A tyrosine, wedged in the sequence between a lysine and a phenylalanine, offers both an aromatic ring and a hydroxyl at this site on the DNA/RNA-binding protein Alba from Candidatus Heimdallarchaeota archaeon LC_3.

The target sequence, which may be one domain of the protein: MQSESVLIGTKPLHSYILAAFTKFNENLCTKVILKARGRAISRCVDVAEIITKKYFKDIVDISDIRVSTVAINGNNISTIEIDLTRINHK

The starting design, a 91-residue minibinder: MSKAEKILKKLEKIVKKKKKEAEKLMKKLKNVNLSDEQKDFIIKSVSNAFKIIKEYMGKPDEKQIKILEQIIENLDGMLKYNKKLIKKHKQ

Computed backbone of the complex, before any changes:
């Protein structure tokens, strides 16, 4: 089990950033997946960018971005998943 | 002393105590059966958490104090997981 996820909602961005740090430490995870829907998508991108460009520059990188649509109560809502992966030093 | 200033002063004491706790944990990490890369990552994640807290300390604004309380809660959770990890991988 080498991946964990963080669902981005309405809390301050740094709460999600710290949650991701904790997930990376849990069970020595090498991948954390950031998930968001609708209006939270931009916040998800912000969290990913702050982690990889500020706090873990050259240590954690964005390895995949997946977009999709889910139907909720007859409405199509956009979703995003962003994979944050520890850079493997070979 | 205002309500906000009283809360902030209490939070400053909590953060100082958590920093001492983190320093003890990082010393114990040196004797743990984990790779140097894993140890460095744990140290950096804790250091970055305190950096975030420092960015929010200072102004007695009720909204910023509420955010700071949430961040300290997240830090406490991180330290608890790090204690568990250290215990699990003792040499």
């Amino acid at each position: 089990m080498q991946s964990e996820s963080v669902l981005i909602g309405t809390k301050p961005l740094h709460s999600y950033i710290l949650a991701a740090f904790t997930k990376f430490n849990e069970n020595l995870c090498t991948k954390v997946i950031l998930k968001a829907r609708g209006r939270a998508i931009s916040r998800c991108v912000d969290v990913a960018e702050i982690i990889t460009k500020k706090y873990f520059k050259d240590i954690v990188d964005i390895s995949d971005i997946r977009v999709s649509t889910v139907a909720i109560n007859g409405n199509n809502i956009s979703t995003i998943e962003i994979d944050l992966t520890r850079i493997n030093h070979k | 002393m205002s309500k906000a200033e009283k809360i902030l002063k209490k939070l400053e004491k909590i953060v100082k105590k958590k920093k001492k706790e983190a320093e003890k944990l990082m010393k114990k990490l040196k004797n743990v059966n984990l790779s140097d890369e894993q140890k460095d990552f744990i140290i950096k994640s804790v250091s970055n958490a305190f950096k975030i807290i420092k960015e929010y300390m200072g102004k007695p604004d009720e909204k910023q104090i509420k955010i700071l309380e949430q961040i300290i809660e997240n830090l406490d959770g991180m330290l608890k997981y790090n204690k568990k990890l250290i215990k699990k991988h003792k040499q």

The binder meets the target mainly through its second and third helices, and every edit is to the binder. All structures here are computed, as is every verdict on whether binding rises, falls or holds.

Q: Does A49L+E55K sacrifice binding strength?

A: Yes, predicted strength drops sharply, and the starting design remains the current lead. On helix 2, Ala49 grazes the target's Leu18 and Phe21, while Glu55 forms a salt bridge with target Lys54 and a hydrogen bond with Tyr55. The candidate cannot be placed reliably. Leucine may crowd the interface and lysine may repel Lys54, but their effects cannot be separated.

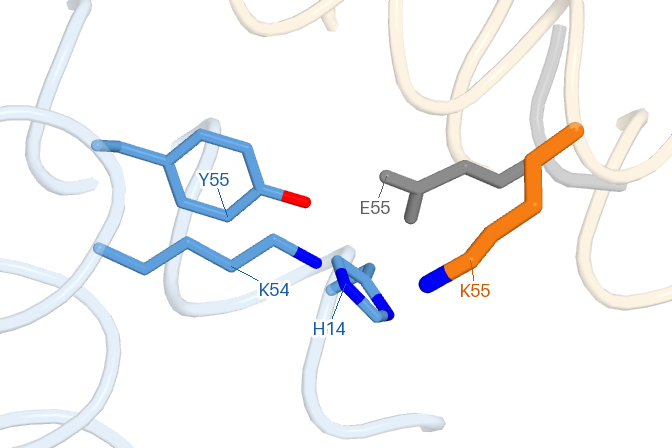
E55K near target His14, Lys54 and Tyr55, with the variant laid onto the earlier pose; in close-ups, old side chains are gray, new ones orange and target residues blue. Each close-up shows one of several predicted models, with close polar atoms joined by dashes; some don't hold up in repeat predictions, and the text doesn't count them.

Q: Is S45A a gain-of-affinity substitution?

A: Yes, predicted affinity improves greatly, and this candidate becomes the current lead. Ser45, on helix 2, hydrogen-bonds to the target's Asn25, whereas alanine nestles against target Phe21 and Phe56. The pose shifts: binder Phe41 gains contact with Phe21 and Asn25, though binder Gln38 loses its hydrogen bond to target Arg86. A small nonpolar group probably suits this aromatic patch better than a hydroxyl, which is costly to strip of water.

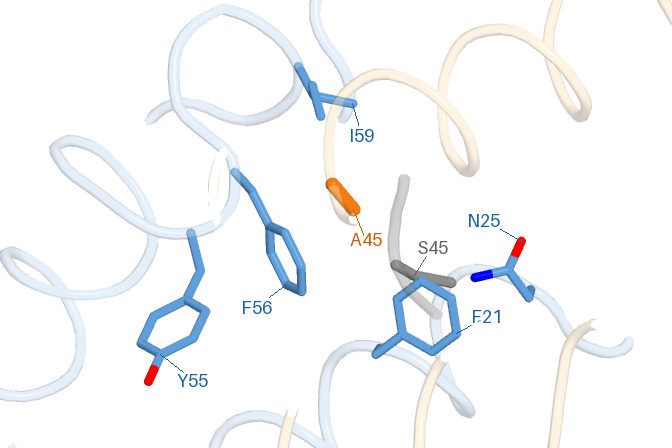
S45A with target Phe21, Asn25, Tyr55, Phe56 and Ile59.

Q: Evaluate E37Q: better binder, worse binder, or equivalent?

A: About equivalent in the model, so the edit is not kept. Glu37, on helix 2, forms a salt bridge with the target's Arg86, and the glutamine hydrogen-bonds to that residue through backbone instead. The charge pair seems to add little, as is common where water competes for both partners.

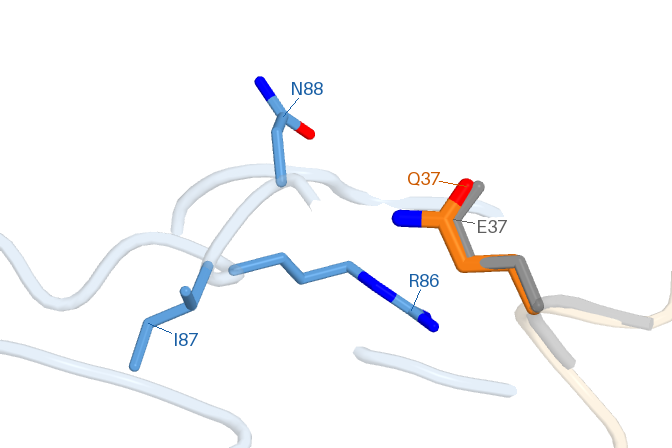
E37Q with target Arg86, Ile87 and Asn88.

Q: Is binding impaired by F41E+Y56H?

A: Yes, it is predicted to be severely impaired, and the current lead stands. Binder Phe41, on helix 2, lies among the target's Phe21, Phe24, Asn25, Phe56, Ile59 and Val60, while binder Tyr56 only brushes target His14. No dependable bound arrangement emerges for the candidate. Putting a carboxylate in a largely hydrophobic pocket is the likelier cause, though neither edit is tested alone.

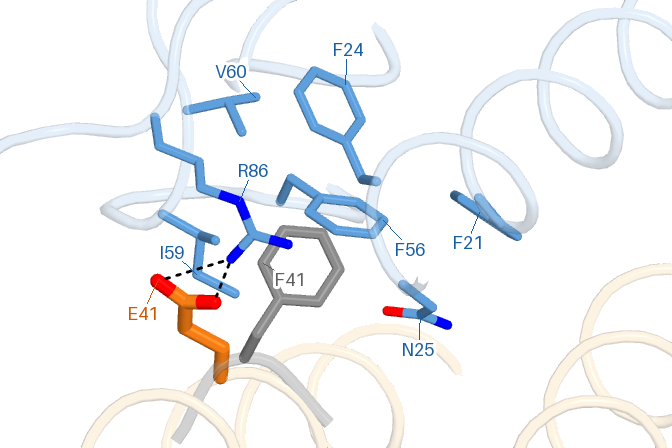
F41E with target Phe21, Phe24, Asn25, Phe56, Ile59, Val60 and Arg86.

Q: Predict the consequence of I67V for target engagement.

A: Probably no real change in engagement, and Ile67 stays. This helix 3 residue rests against the target's His14, and valine does the same with one carbon fewer. The extra reach of isoleucine appears unnecessary here.

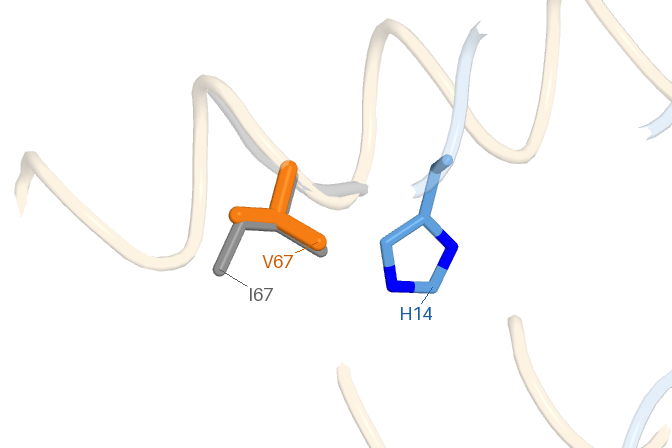
I67V beside target His14.

Q: What is the best estimate of whether Y81R strengthens, weakens or preserves binding?

A: It weakens binding greatly, by this estimate, and is dropped. Tyr81, on helix 3, lies across the target's Phe21, Thr22, Asn25 and Glu26. Arginine keeps Thr22 and makes a salt bridge with Glu26, but leaves Phe21 and Asn25. The pose shifts, and binder Phe41 and Ala45 lose their contacts with target Phe21 and Phe56, respectively. The new charge pair apparently cannot make up for the lost nonpolar packing.

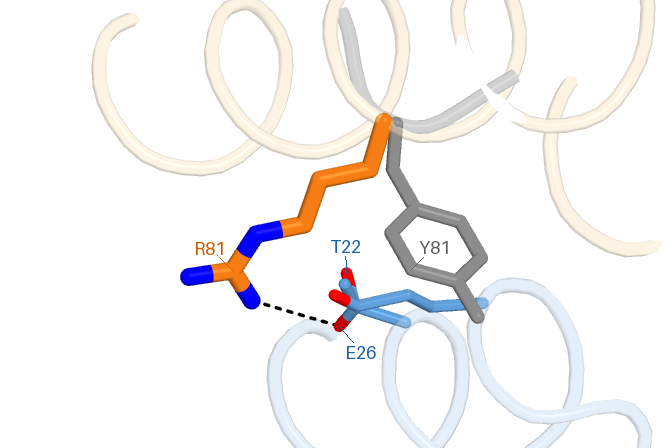
Y81R with target Thr22 and Glu26, the old binder laid onto the new pose.

Q: Does K44E+I52A sacrifice binding strength?

A: Yes, a great deal of predicted strength is lost, so neither edit is carried forward. On helix 2, Lys44 leans on the target's Ile59, and Ile52 covers target Lys54 and Tyr55. The model finds no convincing placement for the candidate. Alanine could leave a gap over Tyr55, and glutamate could be repelled by the target's nearby Asp58; either or both may be responsible.

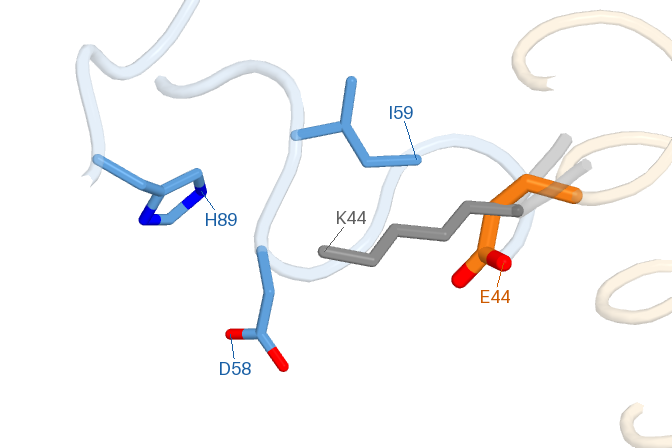
K44E with target Asp58, Ile59 and His89.

Q: Is Q70N a gain-of-affinity substitution?

A: No, computed affinity is essentially unchanged, and the current lead is retained. Gln70, on helix 3, sits against the target's His14, while the shorter asparagine only skims Pro12, His14 and Ser15. This contact seems to contribute little.

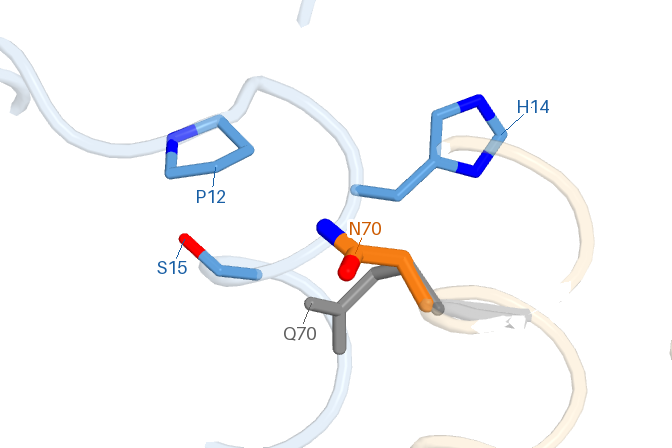
Q70N with target Pro12, His14 and Ser15.

Q: Evaluate E37G: better binder, worse binder, or equivalent?

A: Roughly equivalent by prediction, so Glu37 remains. Glycine gives up the salt bridge with the target's Arg86 and makes a backbone hydrogen bond to it. Together with the glutamine result, this suggests that the side chain at this helix 2 position hardly matters.

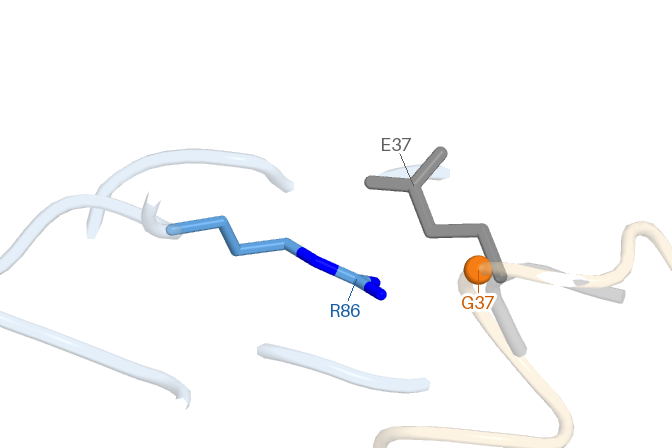
E37G beside target Arg86.

Q: Is binding impaired by Q38N+N82M?

A: Not at all; it is predicted to be enhanced, and this candidate becomes the current lead. On helix 2, Gln38 makes only glancing contact with the target's Asn25, whereas asparagine hydrogen-bonds to target Arg86. Position 82, on helix 3, has no persistent target contact as either asparagine or methionine. The new bond may help, but so may methionine's greater tendency to form helix, and the credit cannot be divided.

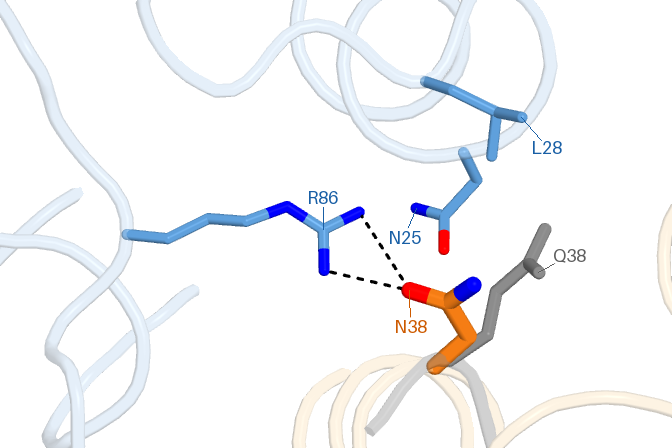
Q38N with target Asn25, Leu28 and Arg86.

Q: Predict the consequence of A49T+Y81V for target engagement.

A: Probably stronger engagement, and both edits join the current lead. Position 49, on helix 2, contacts the target's Tyr55 as either alanine or threonine. On helix 3, valine keeps the tyrosine's contacts with target Phe21 and Glu26, but gives up those with Asn25, including a hydrogen bond to its backbone. Binder Lys84 now reaches Glu26. Threonine may fit more snugly, or valine may make room for the lysine; the paired result does not say which.

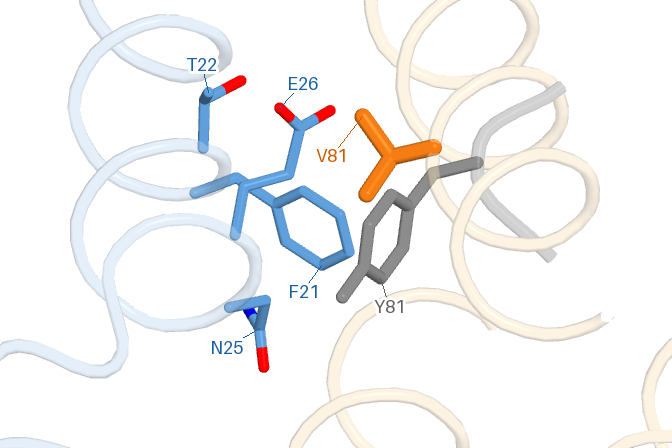
Y81V with target Phe21, Thr22, Asn25 and Glu26.

Q: What is the best estimate of whether M78R+V81L strengthens, weakens or preserves binding?

A: It weakens binding greatly, by this estimate, and is set aside. On helix 3, Met78 rests on the target's Phe21; arginine touches both Phe21 and Tyr55. Leucine at 81 keeps Phe21 but trades target Glu26 for Thr22. Binder Ile42 loses Phe21, and binder Ile67 and Ile71 lose target His14. A charge on this nonpolar surface, extra bulk at 81, or both may unsettle the fit.

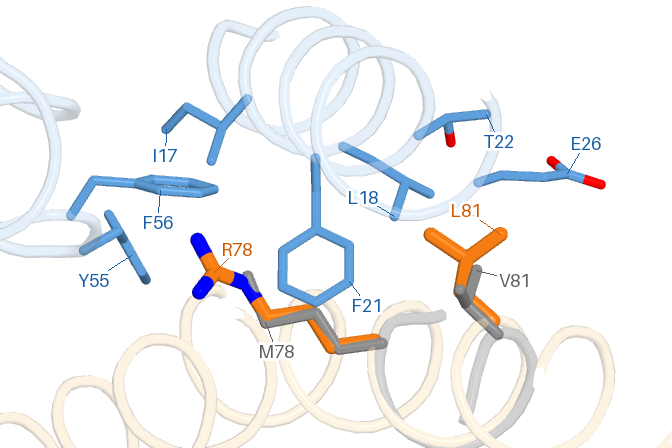
M78R+V81L with target Ile17, Leu18, Phe21, Thr22, Glu26, Tyr55 and Phe56.

Q: Does I71E sacrifice binding strength?

A: Yes, predicted strength falls, and Ile71 is kept. This helix 3 residue spans the target's His14 and Tyr55. Glutamate stays against Tyr55 and hydrogen-bonds to it, but lets go of His14. Binder Glu55 also loses its salt bridge with target Lys54, and binder Asn48 its bond to the backbone of target Lys57. A hydrophobic side chain between the two rings seems worth more than the added hydrogen bond.

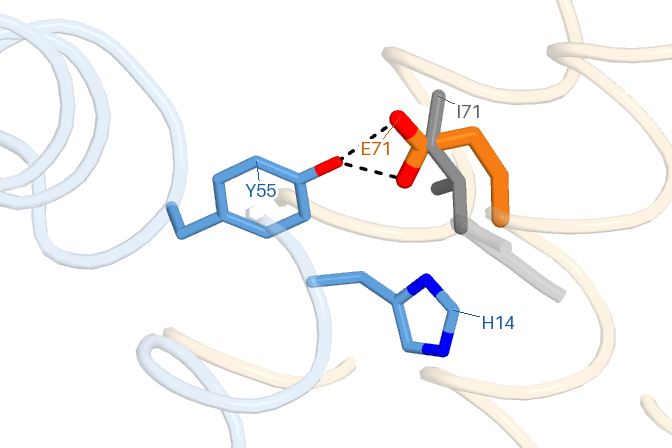
I71E with target His14 and Tyr55.

Q: Is F41L+V81I a gain-of-affinity change?

A: No, it reduces predicted affinity, and the current lead holds. On helix 2, leucine keeps the phenylalanine's contacts with target Phe24, Phe56, Ile59 and Arg86, but misses Asn25 and Val60. On helix 3, isoleucine swaps target Glu26 for Thr22, and binder Lys84 loses Glu26 too. The Glu55 salt bridge to target Lys54 also disappears. An underfilled pocket at 41 and crowding at 81 are both plausible causes.

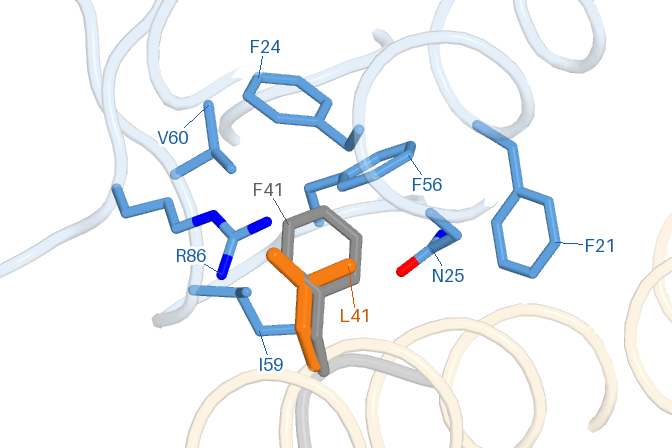
F41L with target Phe21, Phe24, Asn25, Phe56, Ile59, Val60 and Arg86.

Q: Evaluate I42V+M78L: better binder, worse binder, or equivalent?

A: A worse binder in the model, so both edits are discarded. Ile42, on helix 2, touches the target's Phe21 and Asn25, but valine reaches only Asn25. On helix 3, leucine retains the methionine's contact with Phe21, while binder Ile67 and Ile71 slip off target His14. Thinner coverage of Phe21, or a branched side chain at 78 nudging the helix, could explain the loss.

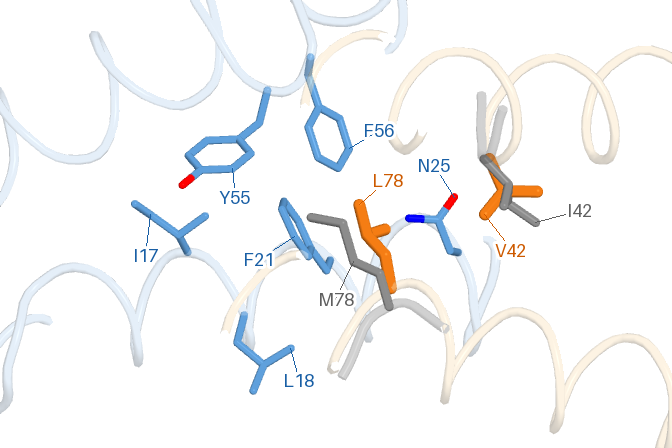
I42V+M78L with target Ile17, Leu18, Phe21, Asn25, Tyr55 and Phe56.

Q: Is binding impaired by N38Q+N74L?

A: No, it is predicted to be about preserved, and the current lead is unchanged. On helix 2, glutamine exchanges the hydrogen bond with target Arg86 for contact with Asn25 and Leu28. On helix 3, Asn74 hydrogen-bonds to the target's Tyr55 and His14 backbone, whereas leucine lies against His14, Ile17, Leu18 and Tyr55. The binder's bonds to target Lys54 and Lys57 are also lost. New nonpolar contact may offset the missing polar bonds, or the two edits may cancel.

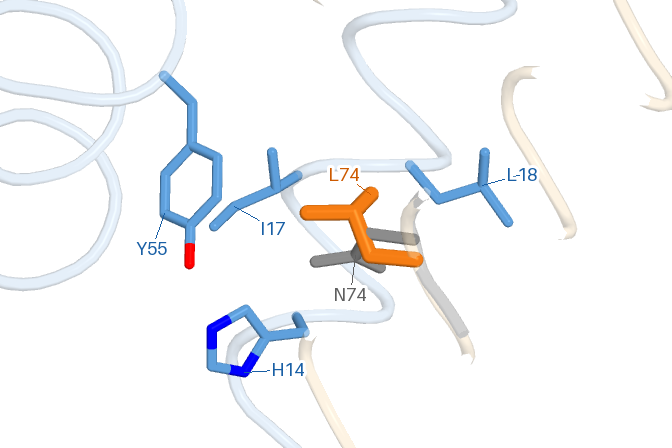
N74L with target His14, Ile17, Leu18 and Tyr55.

The best design overall carries Q38N+S45A+A49T+Y81V+N82M. It is predicted to bind far better than the start, with a confidently modelled interface.

Its sequence: MSKAEKILKKLEKIVKKKKKEAEKLMKKLKNVNLSDENKDFIIKAVSNTFKIIKEYMGKPDEKQIKILEQIIENLDGMLKVMKKLIKKHKQ

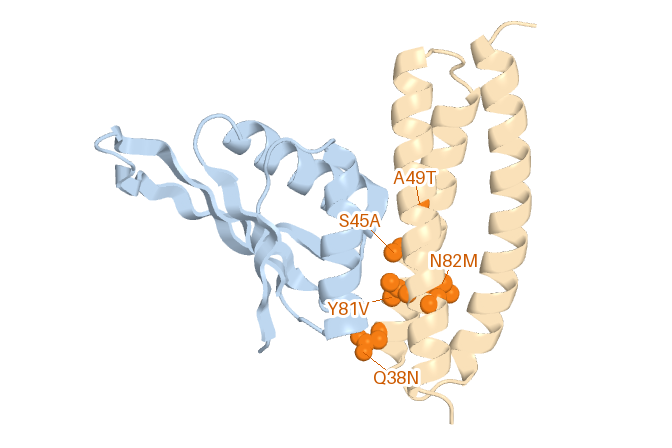
The whole final complex, with the target pale blue, the binder pale orange and side chains that differ from the start as orange spheres.

The predictions favor a binder that covers the target's aromatic residues with closely fitting, mostly nonpolar side chains. The clearest preference is alanine over serine at binder position 45, against target Phe21 and Phe56, followed by a hydrophobic residue at 71, between target His14 and Tyr55. Paired edits give less direct support for phenylalanine at 41 in the pocket around target Phe24, Phe56, Ile59 and Val60; for Ile42, Met78 and a compact Val81 around target Phe21; and for Thr49 and Ile52 over target Tyr55.

Around this core, binder Asn38, Glu55 and Lys84 pair with target Arg86, Lys54 and Glu26, respectively, and binder Asn48 bonds to the target backbone, though the worth of each alone is untested. Binder positions 37, 67 and 70 tolerate the changes tried. Above all, the predictions argue against trading nonpolar contact for charge: glutamate at 71 and arginine at 81 each lower computed binding despite making a new bond, and candidates with a charge at 41 or 78 also fare poorly.